# Nanobody designs against probable RNA-binding protein 46

Target, probable RNA-binding protein 46 (Gnathostomata): MEGWEGPPPPRGCEVFVGKIPRDMYEDELVPVFQRAGKIYEFRLMMEFSGENRGYAFVMYTTREEAQNAIKMLNNYEIRPGKFIGVCVSLDNCRLFIGAIPKEKKKEEILEEMKKVTEGVVDVIVYPSATDKTKNRGFAFVEYESHRAAAMARRKLIPGTMLF

Starting nanobody, numbered sequentially like the target: EVQLVESGGGLVQTGDSLRLSCAASGSDGTFKYMAWFRQAPGKQRELVARVFTGLSPYYADFAKVRFTISRDTAKQTVYLQMSSLRPEDTAVYYCAVRESGKWYWGQGTQVTVSS

Structure prediction before any mutation:
């Protein structure tokens, strides 16, 4: 949000928007989403060609605005015959990381993720049901924002291996 | 009729800075969406950065650290400050605006970065 001087909105204020027609941009999209609430940040994901990737992240200033956006705009007909999807998830700031050696501890995983991605605030590790001294072979990495998590997802999924 | 006049391109050396400017005219009001694209020889045109009224600027990954987009709304002019230029930044840089759901493009300004 241009000119915003306060802290960023709390968690749960961001929605994911999918099925966006590839030739749409902020000039057409922002007025639609502004109907649900005040937009803190609008991130339309872009291809090299200058077309969008079919999805965006819209962060509102409150959780109520984000929930209102889901109610108003999920399955909204943005153009004739074109329906967008809008949702919010408790995991929008978290990234699933698999193939972790079972002996790795939370602190080790946190340190490694901070080396390769930005915005890491925590790592969530669940103990194995059969051996509580070991993890389950995966972790969730919590990021400071949905944007940070989305950028880390892009960086890691195309074959980046840590462990 | 929308008209875009770009300036500020040229030949520079690695590590130099350039500031591109684009003056837009031909609209009843201010342009809300203004952007810079670039096209290197043999490559597809790619978005560098954009501004939209009321939102923070968007940058492509390659531009996030070294480039800054800004706008003078009173002059309807968009700028691209390019720092720490590299030979791979060599391209024709295009100013673009959206008006009534359509793209309008400038003629482009050549930026050439020598080793």

Every structure and binding outcome here is a prediction, and nothing has been measured.

## 1. p.Ser56Tyr

The complex bearing p.Ser56Tyr is predicted to be looser than that of the template, the best design so far and at this point the starting nanobody. In the binder's CDR2, Ser56 only grazes the target's Met1 and Glu2. Tyr56 reaches further, packing against Met1, Tyr126 and Pro127 and hydrogen-bonding to Arg136 and the Met1 backbone. The binder's Tyr33, Lys64 and Val65 also gain contacts. These gains do not explain the setback, and the swap is dropped.

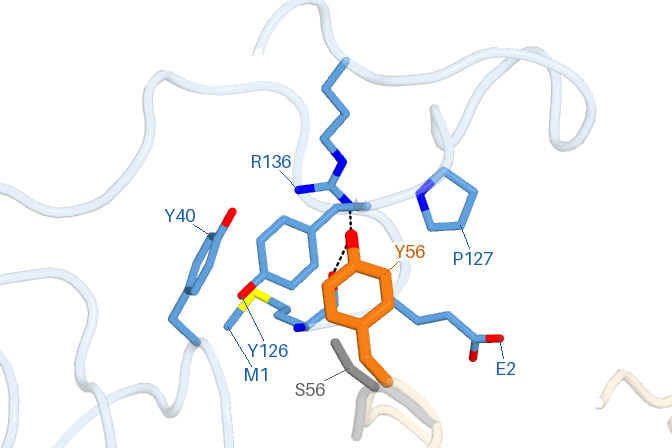
p.Ser56Tyr (old side chain gray, new orange) with target Met1, Glu2, Tyr126, Pro127 and Arg136 in blue, the old binder overlaid on the new pose. The close-ups each come from a single predicted structure, whose polar contacts are dashed; the description keeps to bonds found in a majority of the models.

## 2. p.Gly54Lys + p.Leu55Tyr + p.Arg98Trp

In the model, p.Gly54Lys + p.Leu55Tyr + p.Arg98Trp lowers affinity sharply, and no reliable pose emerges. In the template's CDR2, Gly54 brushes target Met1 and Glu2, and Leu55 rests on Phe42. Arg98 in CDR3 lies against target Tyr25 and Asp27 and forms salt bridges with Asp27 and Glu28. Tryptophan cannot pair with those acids, a plausible cost, though any of the swaps could contribute. None is kept.

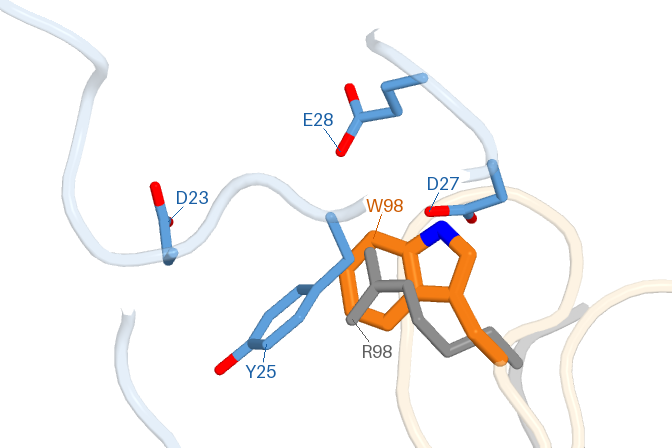
p.Arg98Trp overlaid on the template's pose, with target Asp23, Tyr25, Asp27 and Glu28.

## 3. p.Ser56Asp

The binder bearing p.Ser56Asp is expected to engage the target more tightly than the template does. Where serine makes only glancing contact, Asp56 packs against target Met1 and hydrogen-bonds to the backbone of Met1 and Glu2. The binder's framework Leu47 also gains a backbone-to-backbone hydrogen bond with target Phe48. A short carboxylate is a good acceptor for exposed backbone amides, which may be why it suits the target's N-terminus better than serine or tyrosine. This design becomes the template.

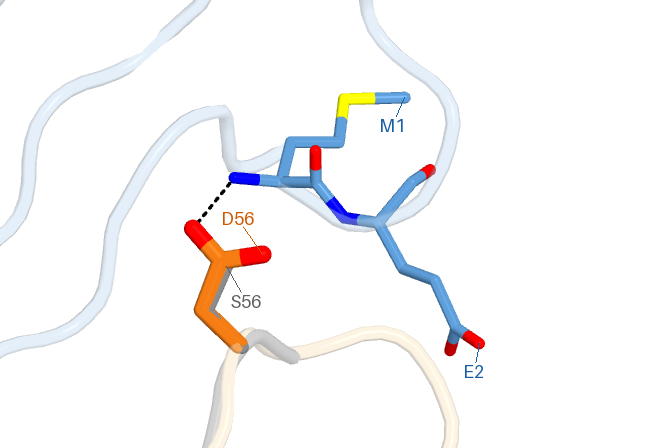
p.Ser56Asp with target Met1 and Glu2, the old binder overlaid on the new pose.

## 4. p.Phe52Tyr + p.Leu55Tyr + p.Arg98Lys

Should p.Phe52Tyr + p.Leu55Tyr + p.Arg98Lys be adopted, the predicted hold on the target is far weaker. The variant cannot be placed with confidence. In the template, CDR2's Phe52 covers target Glu26, Asp27 and Val30, and Leu55 meets Glu26 and Phe42. Lysine keeps the charge of the binder's Arg98 but lacks the broad guanidinium group suited to bridging Asp27 and Glu28. Tyr55 might also be too bulky. The causes cannot be separated, and the template stands.

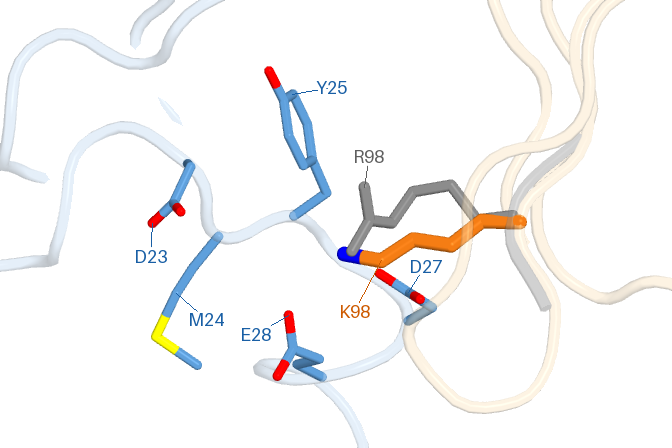
p.Arg98Lys overlaid on the template's pose, with target Asp23, Tyr25, Asp27 and Glu28.

## 5. p.Gly29Phe + p.Phe52Leu + p.Asp56Pro

For predicted binding, the p.Gly29Phe + p.Phe52Leu + p.Asp56Pro variant is severely impaired. Its pose is uncertain. The binder's Gly29, in CDR1, has no consistent target contact to lose. Leu52, however, gives up the ring lying over target Glu26, Asp27 and Val30, and proline cannot make Asp56's side-chain hydrogen bonds to the target's N-terminus. Either loss could matter, and all three swaps are discarded.

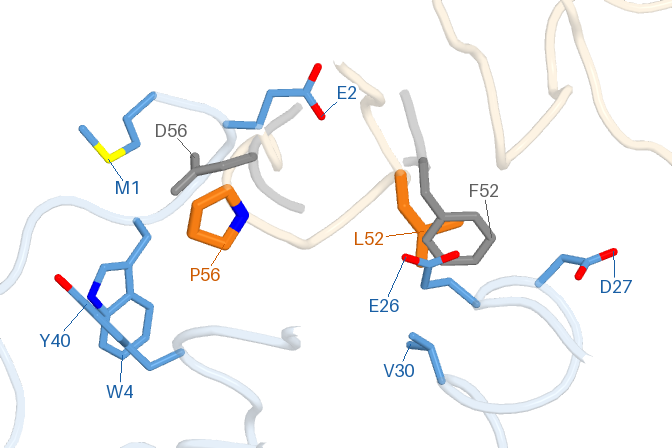
p.Phe52Leu + p.Asp56Pro with target Met1, Glu2, Glu26, Asp27 and Val30.

## 6. p.Tyr33Phe + p.Phe52Tyr + p.Thr53Glu

Once p.Tyr33Phe + p.Phe52Tyr + p.Thr53Glu is made, the computed interaction is strengthened. In the binder's CDR1, Phe33 keeps tyrosine's packing against target Tyr25 and Glu26 and adds Asp27. Tyr52 keeps Glu26, Asp27 and Val30 and extends to Pro31. Position 53 makes no lasting contact as either residue.

The pose shifts. The binder's Arg50 gains packing against target Tyr25 and Met46, Leu55 moves from Glu26 and Phe42 to Val30, and Leu47 loses its bond to Phe48. Fuller coverage of the target helix running from Glu26 may explain the gain, though no single swap can be credited. All three enter the template.

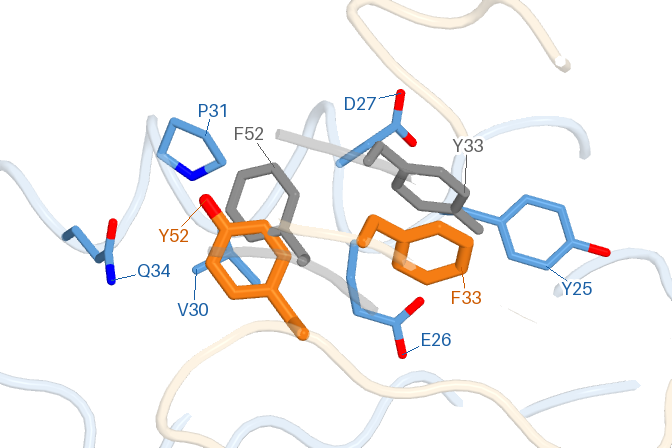
p.Phe52Tyr + p.Tyr33Phe with target Tyr25, Glu26, Asp27, Val30 and Pro31.

## 7. p.Glu99Arg

The complex bearing p.Glu99Arg is predicted to be about as tight as the template's. Reversing a charge near an acidic patch looks useful, but this CDR3 position hardly reaches target Asp27 as either glutamate or arginine, and no salt bridge forms. The side chain is probably too peripheral for its charge to matter much. The template keeps Glu99.

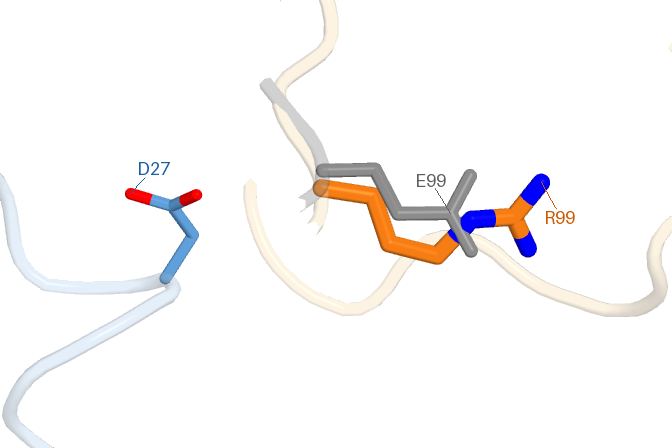
p.Glu99Arg with target Asp27.

## 8. p.Tyr52Leu + p.Asp56Pro + p.Ser100Asp

The modelled effect of p.Tyr52Leu + p.Asp56Pro + p.Ser100Asp is a steep fall in affinity. No dependable pose is found. The binder loses the Tyr52 ring on the target helix and the Asp56 side chain that bonds to the Met1 backbone, although that aspartate also sits near the like-charged target Glu41. CDR3's Ser100 hydrogen-bonds through its backbone to target Asp27, so an aspartate there could meet repulsion. The blame cannot be divided, and the template is unchanged.

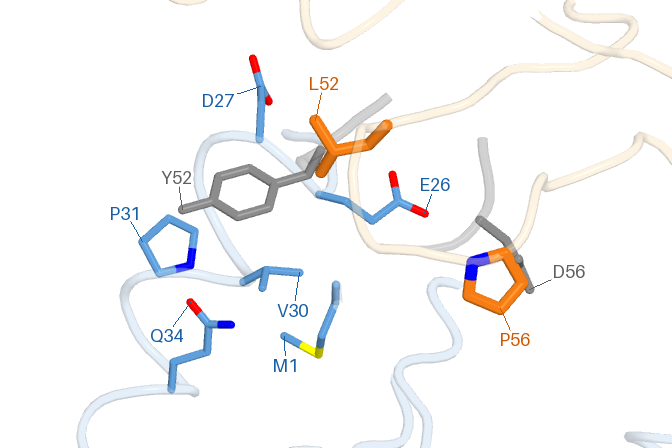
p.Tyr52Leu + p.Asp56Pro with target Met1, Glu26, Asp27, Val30 and Pro31.

## 9. p.Tyr52Lys + p.Tyr58Leu

The binder bearing p.Tyr52Lys + p.Tyr58Leu is predicted to engage the target much less tightly than the template does. The model settles on no convincing pose. Two CDR2 rings go together: Tyr52 from the target helix and Tyr58 from target Met46. Either could account for the result, and neither swap is retained.

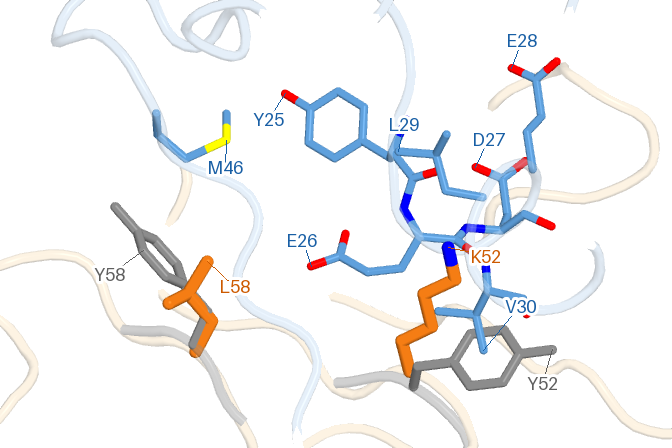
p.Tyr52Lys + p.Tyr58Leu overlaid on the template's pose, with target Glu26, Asp27, Val30 and Met46.

## 10. p.Tyr52Lys

Should p.Tyr52Lys be adopted alone, the target is expected to be held far more weakly. The pose is again unresolved, so this swap is enough to account for design 9. Although target Glu26 and Asp27 are acidic, the binder's Tyr52 packs against them and against nonpolar Val30 and Pro31. A flexible, charged chain apparently cannot replace that flat surface. Tyr52 stays.

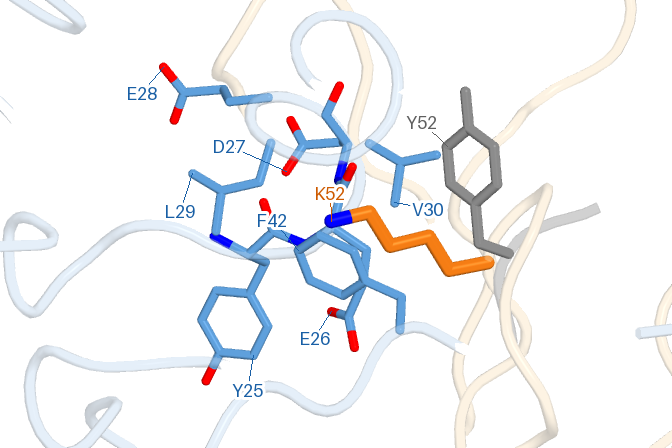
p.Tyr52Lys overlaid on the template's pose, with target Glu26, Asp27, Val30 and Phe42.

## 11. p.Tyr52Leu

In predicted binding, the p.Tyr52Leu variant is heavily impaired. Leu52 still meets target Glu26, Asp27 and Val30 but not Pro31, and the pose shifts. The binder's Leu55 leaves target Ile39, while Ser100 and Gly101 lose their backbone hydrogen bonds to Asp27. Since phenylalanine serves in earlier templates without reaching Pro31, the likelier need is an aromatic ring that seats CDR2 and CDR3 together. The swap is dropped.

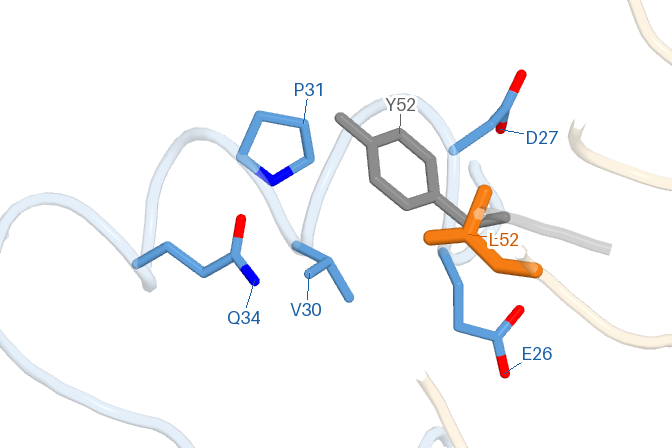
p.Tyr52Leu with target Glu26, Asp27, Val30 and Pro31.

## 12. p.Arg50Gly

Once p.Arg50Gly is made, the modelled interaction is badly undermined. Arg50, in the binder's CDR2, forms a salt bridge with target Glu26 and packs against Tyr25, Glu26 and Met46. Glycine keeps none of this, and the pose moves. A new backbone hydrogen bond from binder Gly54 to target Glu2 apparently cannot make up for losing both the charge pair and the packing. Arg50 is retained.

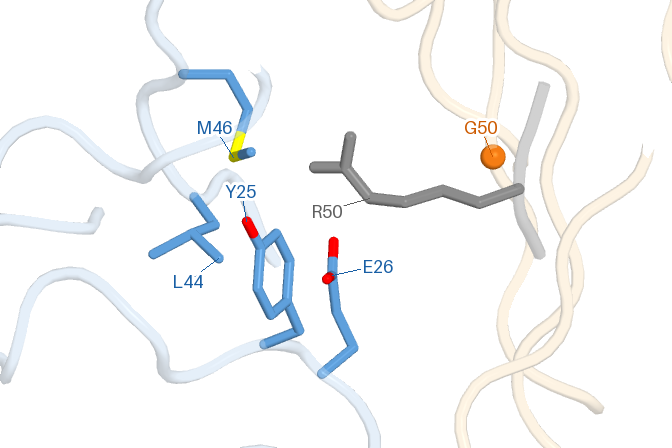
p.Arg50Gly with target Tyr25, Glu26, Leu44 and Met46.

## 13. p.Gly54Tyr + p.Asp56Gly + p.Arg98Asn

The complex bearing p.Gly54Tyr + p.Asp56Gly + p.Arg98Asn is predicted to be much looser than the template's. It has no trustworthy pose. In the template, Gly54 makes a backbone-to-backbone hydrogen bond with target Glu2, which a large ring could disturb, and Asp56 bonds to the Met1 backbone. Arg98 now bonds to the target's Asp23 backbone as well as pairing with Asp27 and Glu28, and short, neutral asparagine is unlikely to do the same. Each swap is suspect, and none is kept.

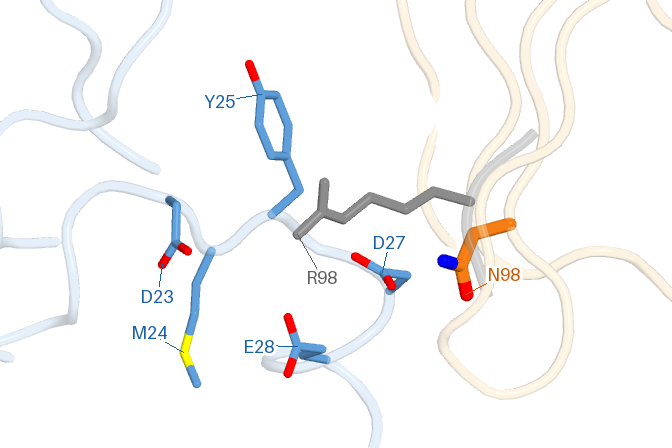
p.Arg98Asn overlaid on the template's pose, with target Asp23, Tyr25, Asp27 and Glu28.

## 14. p.Tyr58Asp + p.Glu99Arg

According to the model, p.Tyr58Asp + p.Glu99Arg raises affinity. The binder's Tyr58 packs against target Met46, whereas Asp58 only skims Leu44. Arg99 remains at the edge of Asp27, and binder Arg50 stops packing against target Tyr25. Because p.Glu99Arg alone is neutral in design 7, the gain probably comes from Asp58 or from the pair together. The contacts do not show why. Both swaps join the template.

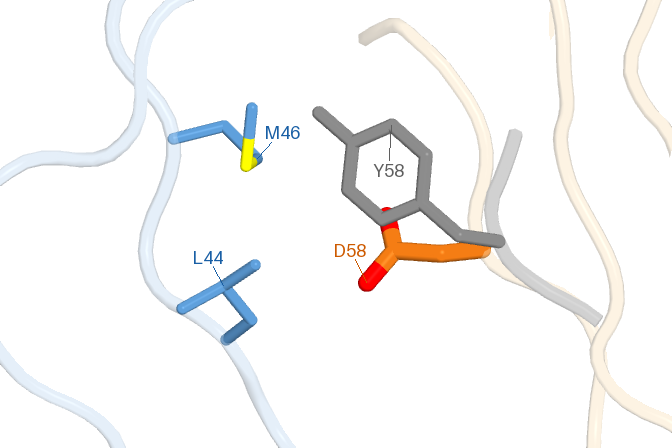
p.Tyr58Asp with target Leu44 and Met46.

## 15. p.Tyr52Gln + p.Gly54Ile + p.Ser100Asn

The binder bearing p.Tyr52Gln + p.Gly54Ile + p.Ser100Asn is expected to engage the target far less tightly than the template does. Its placement is unreliable. Gln52 removes the ring from the target helix, which fits the results with leucine and lysine. Ile54 and Asn100 might also disturb the binder's backbone hydrogen bonds to target Glu2 and Asp27, respectively, but neither is tested alone. The template stands.

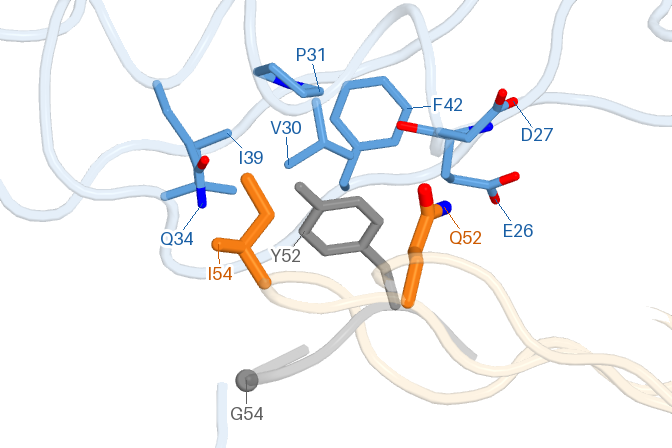
p.Tyr52Gln + p.Gly54Ile overlaid on the template's pose, with target Glu26, Asp27, Val30, Pro31 and Ile39.

## 16. p.Arg98Gln

Should p.Arg98Gln be adopted, the predicted grip on the target is much weaker. This swap alone leaves no credible pose. The binder's Arg98 packs against target Tyr25 and Asp27, bonds to the Asp23 backbone and forms salt bridges with Asp27 and Glu28. Glutamine can donate hydrogen bonds but is shorter and uncharged. Arginine's network seems to outweigh any repulsion from nearby target Arg79, so Arg98 stays.

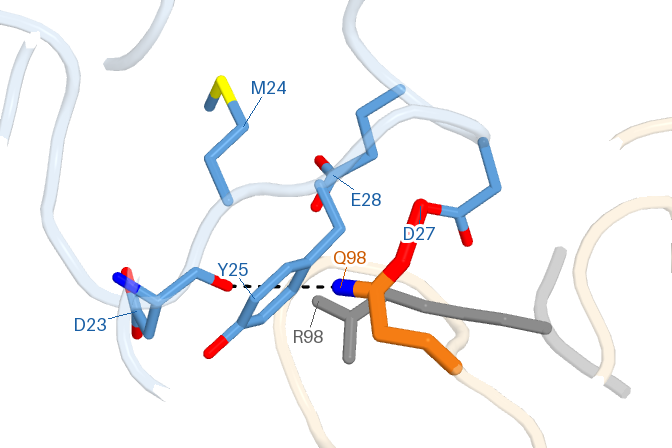
p.Arg98Gln with target Asp23, Tyr25, Asp27 and Glu28.

## 17. p.Phe33His + p.Asp56Val + p.Arg99Lys

As modelled, binding of the p.Phe33His + p.Asp56Val + p.Arg99Lys variant is greatly impaired. The smaller, more polar His33 keeps target Tyr25 but loses Glu26 and Asp27. Val56 gives up the bond to the Met1 backbone and merely brushes Ile157, and Lys99 has no regular contact. The binder's Arg50 loses its packing against target Glu26 and its bond to the Leu44 backbone, and Tyr52 leaves Val30. New contacts at binder Phe37, Leu47 and Leu55 seem not to offset this eroded core. No swap is isolated, and none is kept.

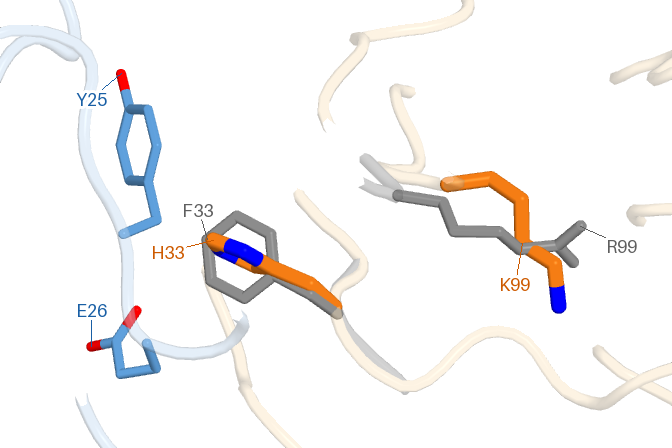
p.Phe33His + p.Arg99Lys with target Tyr25 and Glu26, the old binder overlaid on the new pose.

## 18. p.Leu55Thr

Once p.Leu55Thr is made, the computed interaction is seriously undermined. The binder's Leu55 rests on target Val30 and Ile39, while the shorter, polar threonine only grazes Val30 and Phe42. Neighbouring Asp56 loses its bond to the target's Met1 backbone and comes close to like-charged Glu41. Framework Asp61 and Lys64 gain contacts with target Phe48 and Gly159, respectively, but these apparently cannot replace leucine's fit on the nonpolar patch. Leu55 stays.

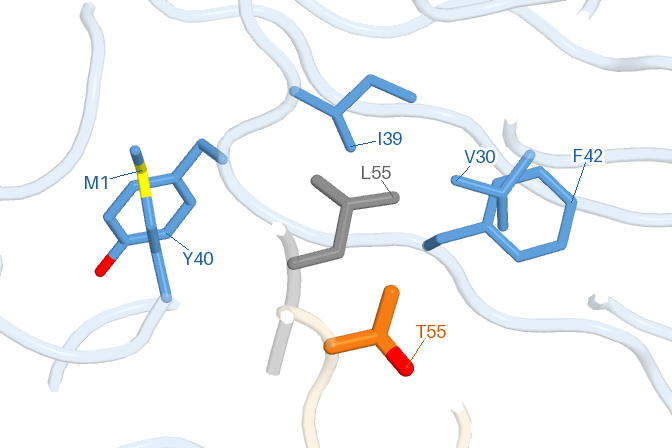
p.Leu55Thr with target Met1, Val30, Ile39 and Phe42.

## What the target wants from a binder

The best binder is design 14, carrying p.Tyr33Phe + p.Phe52Tyr + p.Thr53Glu + p.Ser56Asp + p.Tyr58Asp + p.Glu99Arg. It is predicted to bind far better than the starting nanobody, with a confidently modelled interface.

Final sequence: EVQLVESGGGLVQTGDSLRLSCAASGSDGTFKFMAWFRQAPGKQRELVARVYEGLDPDYADFAKVRFTISRDTAKQTVYLQMSSLRPEDTAVYYCAVRRSGKWYWGQGTQVTVSS

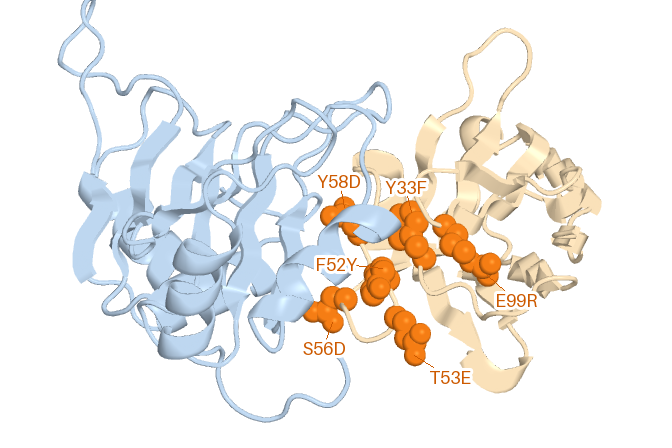
The whole final complex, with the target pale blue, the binder pale orange and the side chains that differ from the start as orange spheres.

The predictions favor a binder centred on the target's Tyr25 and the acidic start of the following helix. Two binder arginines meet those acids: Arg50 pairs with Glu26, and Arg98 with Asp27 and Glu28. Around them, the models favor an aromatic ring at binder position 52 over target Val30 and Pro31, and leucine at 55 against Val30 and Ile39. The binder's Phe33 and Trp103 pack against Tyr25, though Phe33 is never tested alone and Trp103 is never varied.

At the edges, aspartate is favored at binder position 56, where it bonds to the target's Met1 backbone. The binder's Gly54 bonds through its backbone to Glu2, as Ser100 and Gly101 do to Asp27, so these are sensibly left as they are. Binder positions 53, 58 and 99 make little direct contact and appear freer to vary.

The predictions argue against replacing Arg50 or Arg98, putting a non-aromatic residue at 52, making 55 small and polar, or placing tyrosine at 56. Neither extra peripheral contacts nor added positive charge is enough by itself: the favored designs keep the arginines on the target's acids and the rings on its helix.